# Side-chain substitutions in a minibinder against ribosomal protein S10

The target was 30S ribosomal protein S10 from Monodopsidaceae, a component of the small ribosomal subunit.

Target sequence: MIQYKESKLLIRFQSHNKENSKRFIKMLNFLTKSKNLQFSSIRLPIERKRFTVLKSPHVNKKAKEQYEIRFYNGLIVIKGNFLEKELIQSIHAFMSSDLLVKISFCSNLCSN

Starting minibinder, 84 residues: SMVPPLYYMARFLLHEMGLDDREVQRVVRIAEELVREWRRGASRRRLQRITRRIIRVLRRIYRYADRDNRQLIRRMFRIGRQIL

The site on the target was mostly helical, combining nonpolar side chains (M27, F30, L31, A93, F94) with basic ones (R23, K26, K35). The binder met it mainly through helices 1 and 4. All structures and outcomes described here were computed, and none was measured experimentally.

## 1. D68W/I79F

For D68W/I79F, the predicted binding verdict was strongly unfavorable relative to the start. In helix 4, D68 had made a backbone hydrogen bond to target R23, and I79 had rested against target A93. The larger aromatic rings may have fitted poorly, but the variant could not be placed reliably on the target.

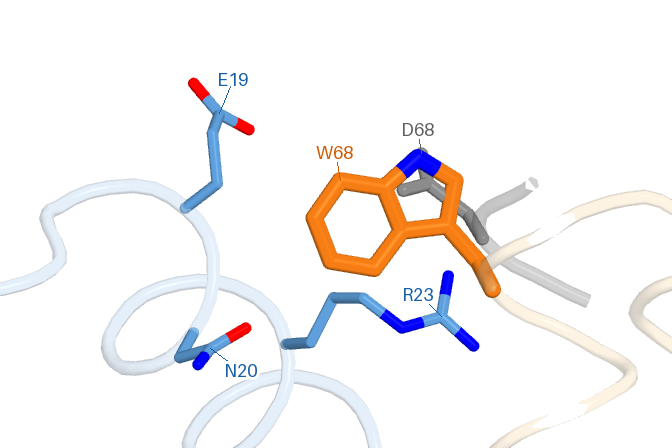
D68W near target E19, N20 and R23, with the old side chain gray, the new one orange and target residues blue. Only one of the repeated predictions is pictured each time, with dashes for its possible hydrogen bonds; only those that persist from model to model count as bonds in the text.

## 2. R11N/E16S

Variant R11N/E16S was modelled as a severely compromised binder. In helix 1, R11 had lain against target F30, while E16 formed salt bridges with target R23 and K26. No dependable complex emerged, though shortening both side chains and removing their charges plausibly cost those interactions.

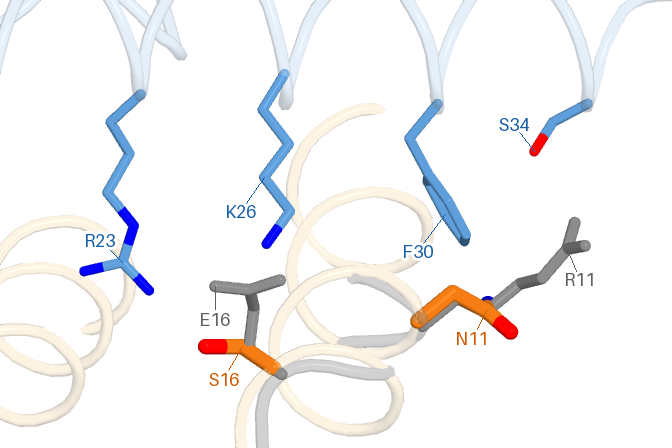
R11N/E16S laid onto the earlier design's pose, with target R23, K26, F30 and S34.

## 3. M9Q/N69R

Next came M9Q/N69R. Predicted outcome: a large loss of affinity. Binder M9 in helix 1 had touched target F94, and N69 in helix 4 had hydrogen-bonded to target R23. The new arrangement was uncertain, but either a polar amide beside phenylalanine or a positive charge beside arginine could have been costly.

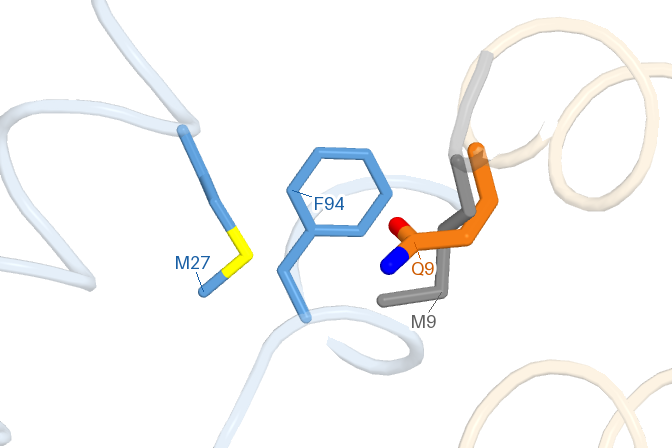
M9Q with target M27 and F94.

## 4. E16V

Introduced into the starting binder, E16V was a setback for predicted binding. Valine only grazed target R23 and K26, where glutamate had formed salt bridges. Binder P5 also lost contact with target A93, and binder D68 its backbone hydrogen bond to target R23. This single substitution suggested that the basic patch favored an acidic partner.

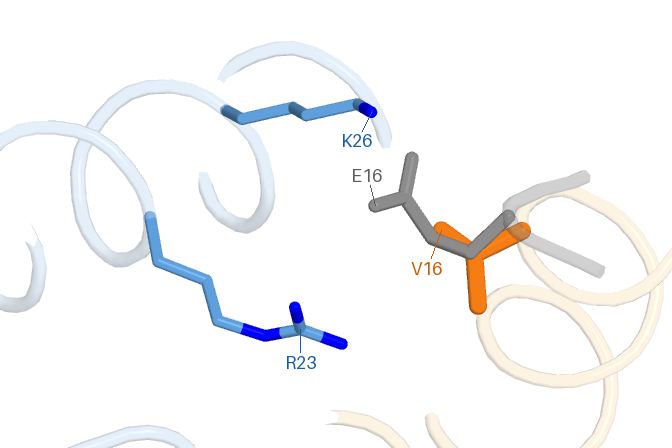
E16V with target R23 and K26.

## 5. F12Y/H15I

For F12Y/H15I, the computed binding verdict was unfavorable. In helix 1, F12 had nestled among target K26, M27 and F30, and H15 had also met F30. Burying a new hydroxyl or trading a flat ring for a branched chain may have disturbed this packing, although no reliable pose confirmed either idea.

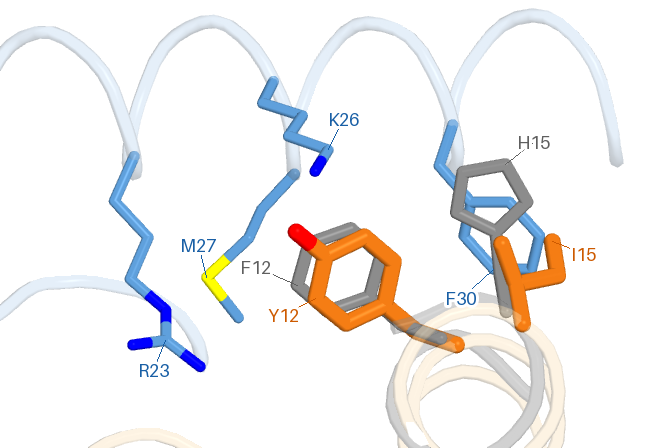
F12Y/H15I with target R23, K26, M27 and F30.

## 6. Y8D/I61V

Variant Y8D/I61V behaved as an improved binder in the predictions and became the best design so far. In helix 1, Y8 had leaned on target L31, S34 and K35. Aspartate kept the L31 contact, reached target F94, and added a salt bridge to K35 and a hydrogen bond to target S90. Binder D68 also gained packing against target R23.

Position 61, in helix 3, had no consistent target contact before or after. The new polar interactions were therefore the likelier explanation, though the substitutions were not tested separately.

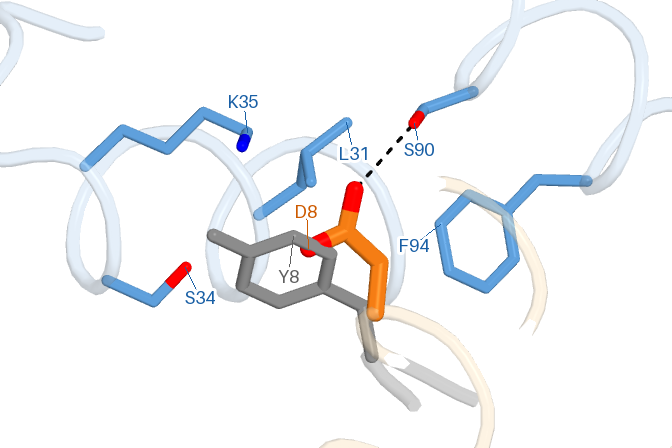
Y8D with target L31, S34, K35, S90 and F94.

## 7. M2N/N69W

M2N/N69W was built on the Y8D/I61V design. Predicted outcome: loss of affinity. M2, at the start of helix 1, had contacted target Q89, and binder N69 had hydrogen-bonded to target R23. Neither replacement engaged the target steadily, so both interactions were apparently given up for nothing.

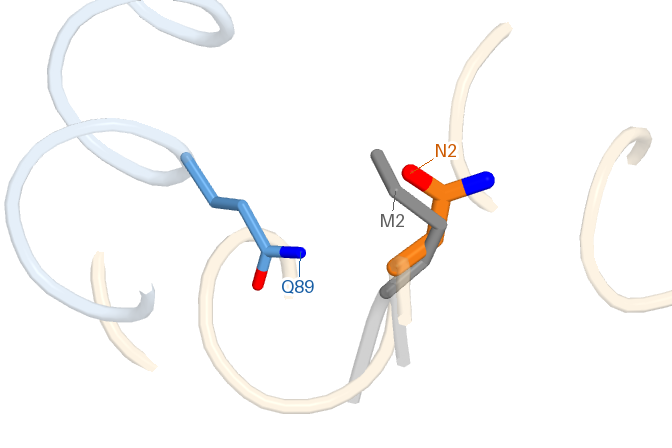
M2N with target Q89.

## 8. P5Y/D8Y

Introduced into the best design so far, P5Y/D8Y was a major setback for predicted binding, leaving no trustworthy pose. P5 in helix 1 had sat against target Q89 and S90. Restoring tyrosine at position 8 removed the carboxylate that had engaged target K35 and S90, and a second tyrosine one turn away may have added crowding.

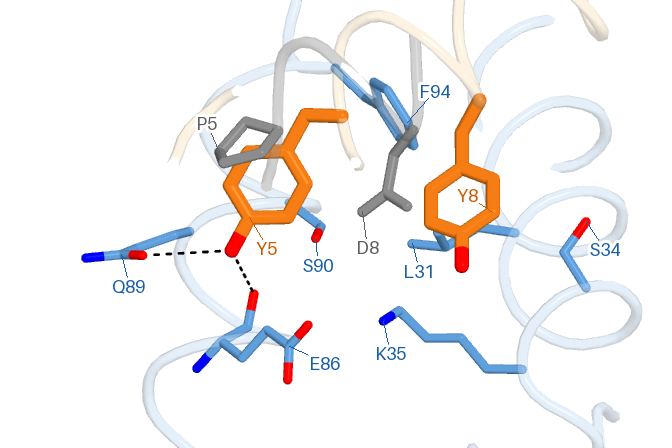
P5Y/D8Y with target L31, S34, K35, E86, Q89, S90 and F94.

## 9. D68L

For D68L, the predicted binding verdict was favorable, and it was carried forward with Y8D/I61V. In the preceding design, D68 had both touched target R23 and formed a salt bridge with it. Leucine lost that bridge but packed against target E19 and R23, with a backbone hydrogen bond to R23. Binder R67 also gained a salt bridge to E19. Removing a negative charge near this target glutamate, while adding nonpolar surface, may have outweighed the lost ion pair.

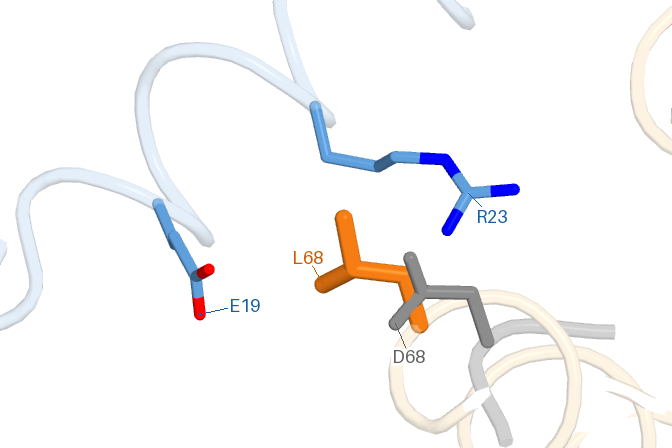
D68L with target E19 and R23.

## 10. R75E/I79P

Variant R75E/I79P was predicted to be a much weaker binder. In helix 4, R75 had hydrogen-bonded to the backbone of target F94, and I79 had met target A93. The new contacts were unresolved, but glutamate cannot replace arginine as a hydrogen-bond donor, and proline tends to disrupt helices. Either could have contributed.

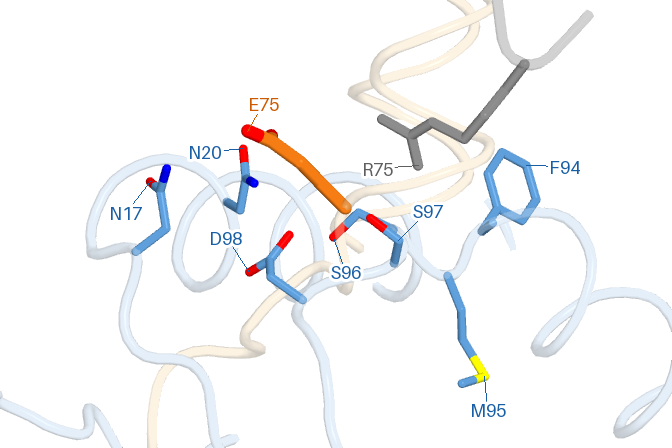
R75E laid onto the earlier design's pose, with target residues including N20, F94, M95, S96 and D98.

## 11. F12V/E16D

Next was F12V/E16D. Predicted outcome: a large loss of affinity, without a credible bound structure. Valine offered less surface than binder F12 had spread over target K26, M27 and F30. Aspartate kept the charge of binder E16 but had less reach toward target R23 and K26. Preserving chemical class while shrinking both residues was apparently insufficient.

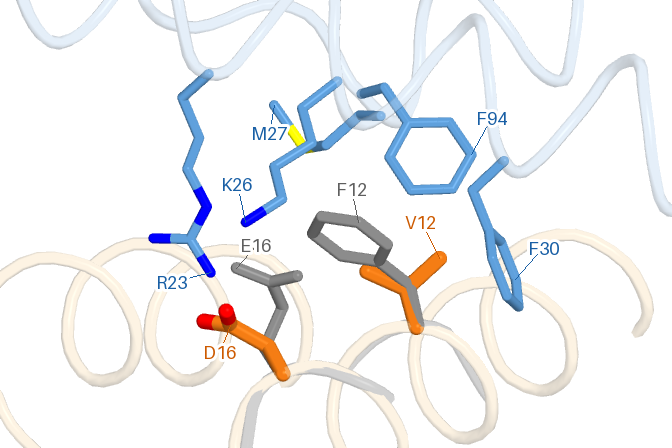
F12V/E16D laid onto the earlier design's pose, with target R23, K26, M27, F30 and F94.

## 12. R11I/R75S

Introduced together, R11I/R75S dealt a large setback to modelled binding. Isoleucine kept the contact with target F30, but serine lost the hydrogen bond to the backbone of target F94 and merely brushed target M95. Binder D8 also lost contact with F94. New interactions, from binder F12 to target R23 and from binder R78 to the backbone of target A93, did not compensate.

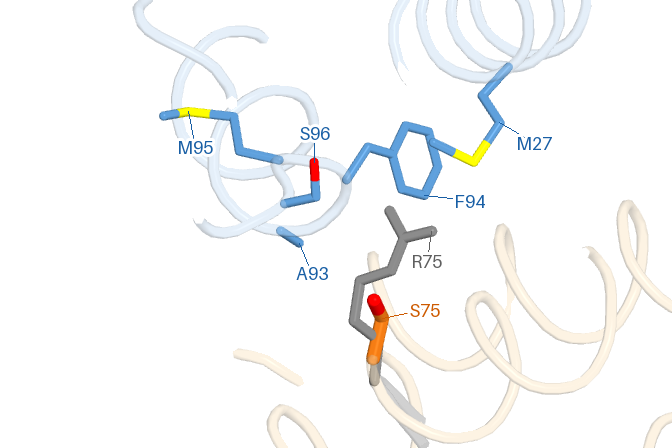
R75S with target M27, A93, F94, M95 and S96.

## 13. P5Q/R11Y

For P5Q/R11Y, the computed binding verdict was strongly unfavorable. Proline had only skimmed target A93 in the best design so far, whereas glutamine contacted target Q89, S90 and A93 and hydrogen-bonded to S90. Tyrosine retained the contact with target F30. Binder S1 lost its backbone hydrogen bond to target Q89, but the contacts did not readily explain so large a decline.

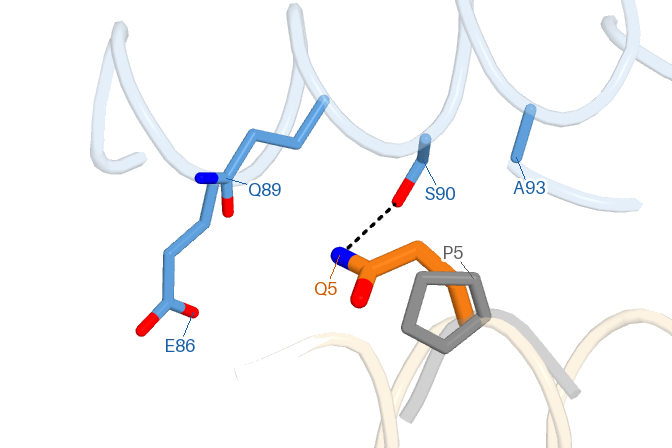
P5Q with target E86, Q89, S90 and A93.

## 14. R75W

Variant R75W behaved as a severely compromised binder in the predictions, and its placement was uncertain. As a lone substitution, it showed that position 75 was sensitive in its own right. A rigid, neutral indole probably could not reach the backbone of target F94 as the flexible arginine had.

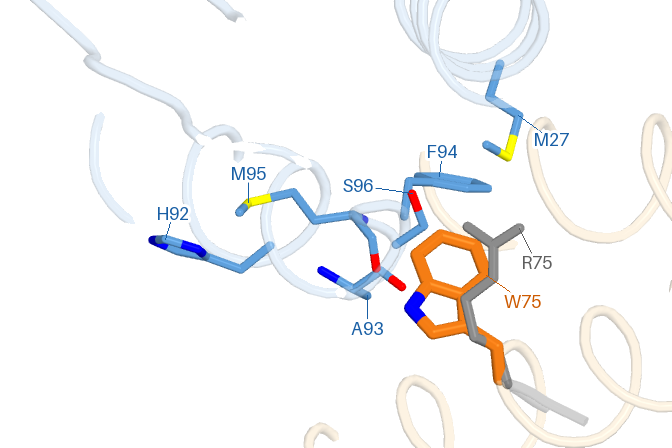
R75W laid onto the earlier design's pose, with target M27, H92, A93, F94, M95 and S96.

## 15. M9F/I79V

M9F/I79V followed. Predicted outcome: gain of affinity, so both substitutions joined the best design so far. Methionine had contacted only target F94, while phenylalanine covered target S90, A93 and F94. The smaller valine at position 79 scarcely reached A93.

Elsewhere, binder P4 gained packing against target E86, and binder R75 against F94. Binder M2, D8 and L68 lost packing against target Q89, F94 and R23, respectively. The broader aromatic contact plausibly helped, but its effect could not be separated from that of I79V.

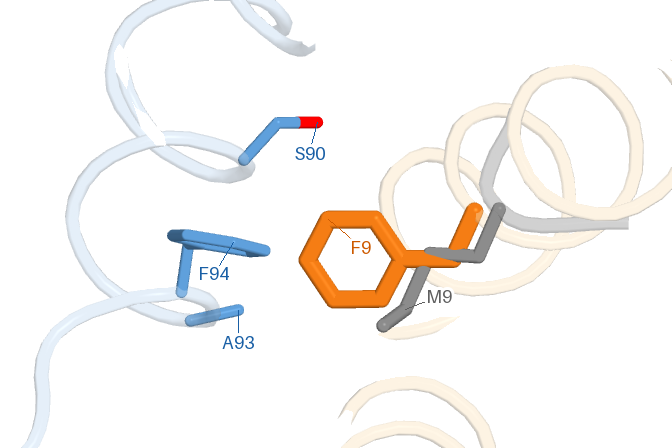
M9F with target S90, A93 and F94.

## 16. R11K/R75W

Introduced into this updated binder, R11K/R75W was a major setback for predicted binding and gave no dependable complex. Binder R11 had touched target F30 and hydrogen-bonded to target S34, while binder R75 had packed against target F94 and bonded to its backbone. Since R75W had already fared badly alone, little could be concluded about lysine.

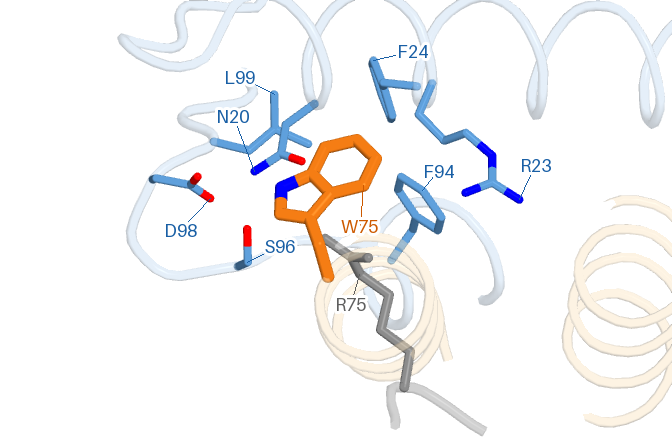
R75W laid onto the earlier design's pose, with target residues including R23, F24, F94, S96 and D98.

## 17. D8V

For D8V, the predicted binding verdict was strongly unfavorable. Binder D8 had contacted target L31 and hydrogen-bonded to target S90, though its salt bridge to target K35 was no longer seen. The variant's pose was unresolved, but valine's side chain cannot form that hydrogen bond, and its branched shape may have fitted poorly.

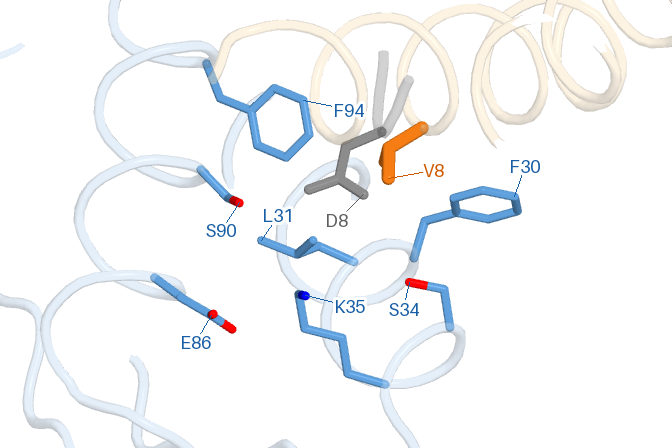
D8V with target F30, L31, S34, K35, E86, S90 and F94.

## 18. D8V/R78V

Variant D8V/R78V was modelled as a much weaker binder, with no reliable placement. R78 in helix 4 had hydrogen-bonded to the backbone of target A93 and M95, so both valines replaced hydrogen-bonding side chains. D8V alone had caused a large decline, leaving the cost of R78V unknown.

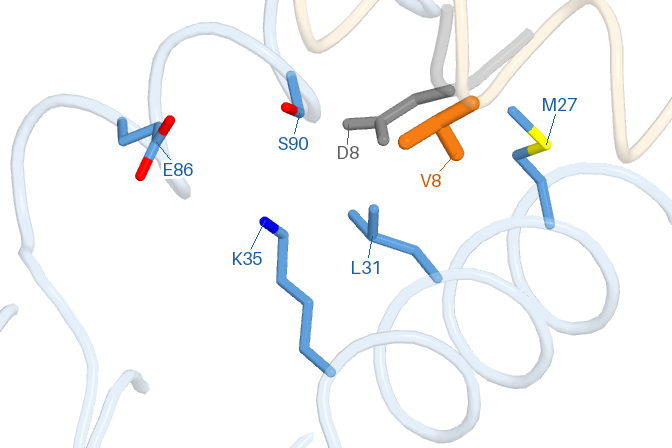
D8V with target M27, L31, K35, E86 and S90.

## The best design and what this target wants

The best design overall was variant 15, which carried Y8D/M9F/I61V/D68L/I79V. It ranked far above the start, and its interface was predicted with confidence.

Final sequence: SMVPPLYDFARFLLHEMGLDDREVQRVVRIAEELVREWRRGASRRRLQRITRRIIRVLRRVYRYADRLNRQLIRRMFRVGRQIL

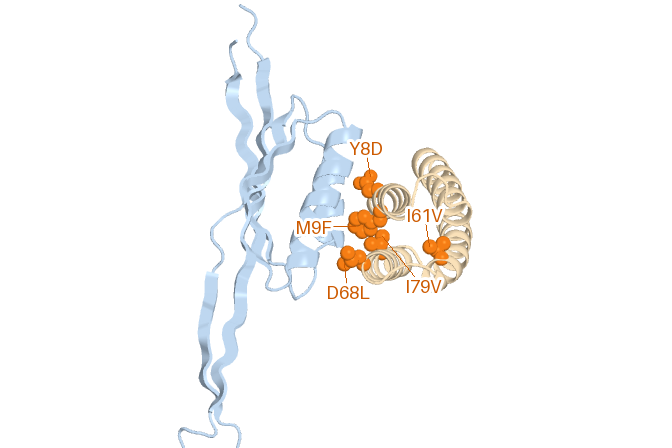
The whole final complex, with the target pale blue, the binder pale orange and side chains that differ from the start as orange spheres.

On binder helix 1, the predictions favored aromatic packing flanked by acidic residues. Phenylalanines at positions 9 and 12 covered the target surfaces around F94 and F30, with binder R11 and H15 also meeting F30. Aspartate at position 8 engaged target S90, and glutamate at position 16 paired with target R23 and K26.

On helix 4, they favored leucine over aspartate at position 68, beside target E19, and arginine at position 75 to reach the backbone of target F94. Binder N69 and R78 supplied further hydrogen bonds. The evidence was firmest at positions 8, 16, 68 and 75, each of which was changed alone.

The predictions disfavored valine in place of the acids at positions 8 and 16, and every variant that replaced R75. Less certainly, since these changes came in pairs, they argued against a polar residue at position 9, larger residues at position 5, proline within helix 4, and replacing binder R11, F12 or N69.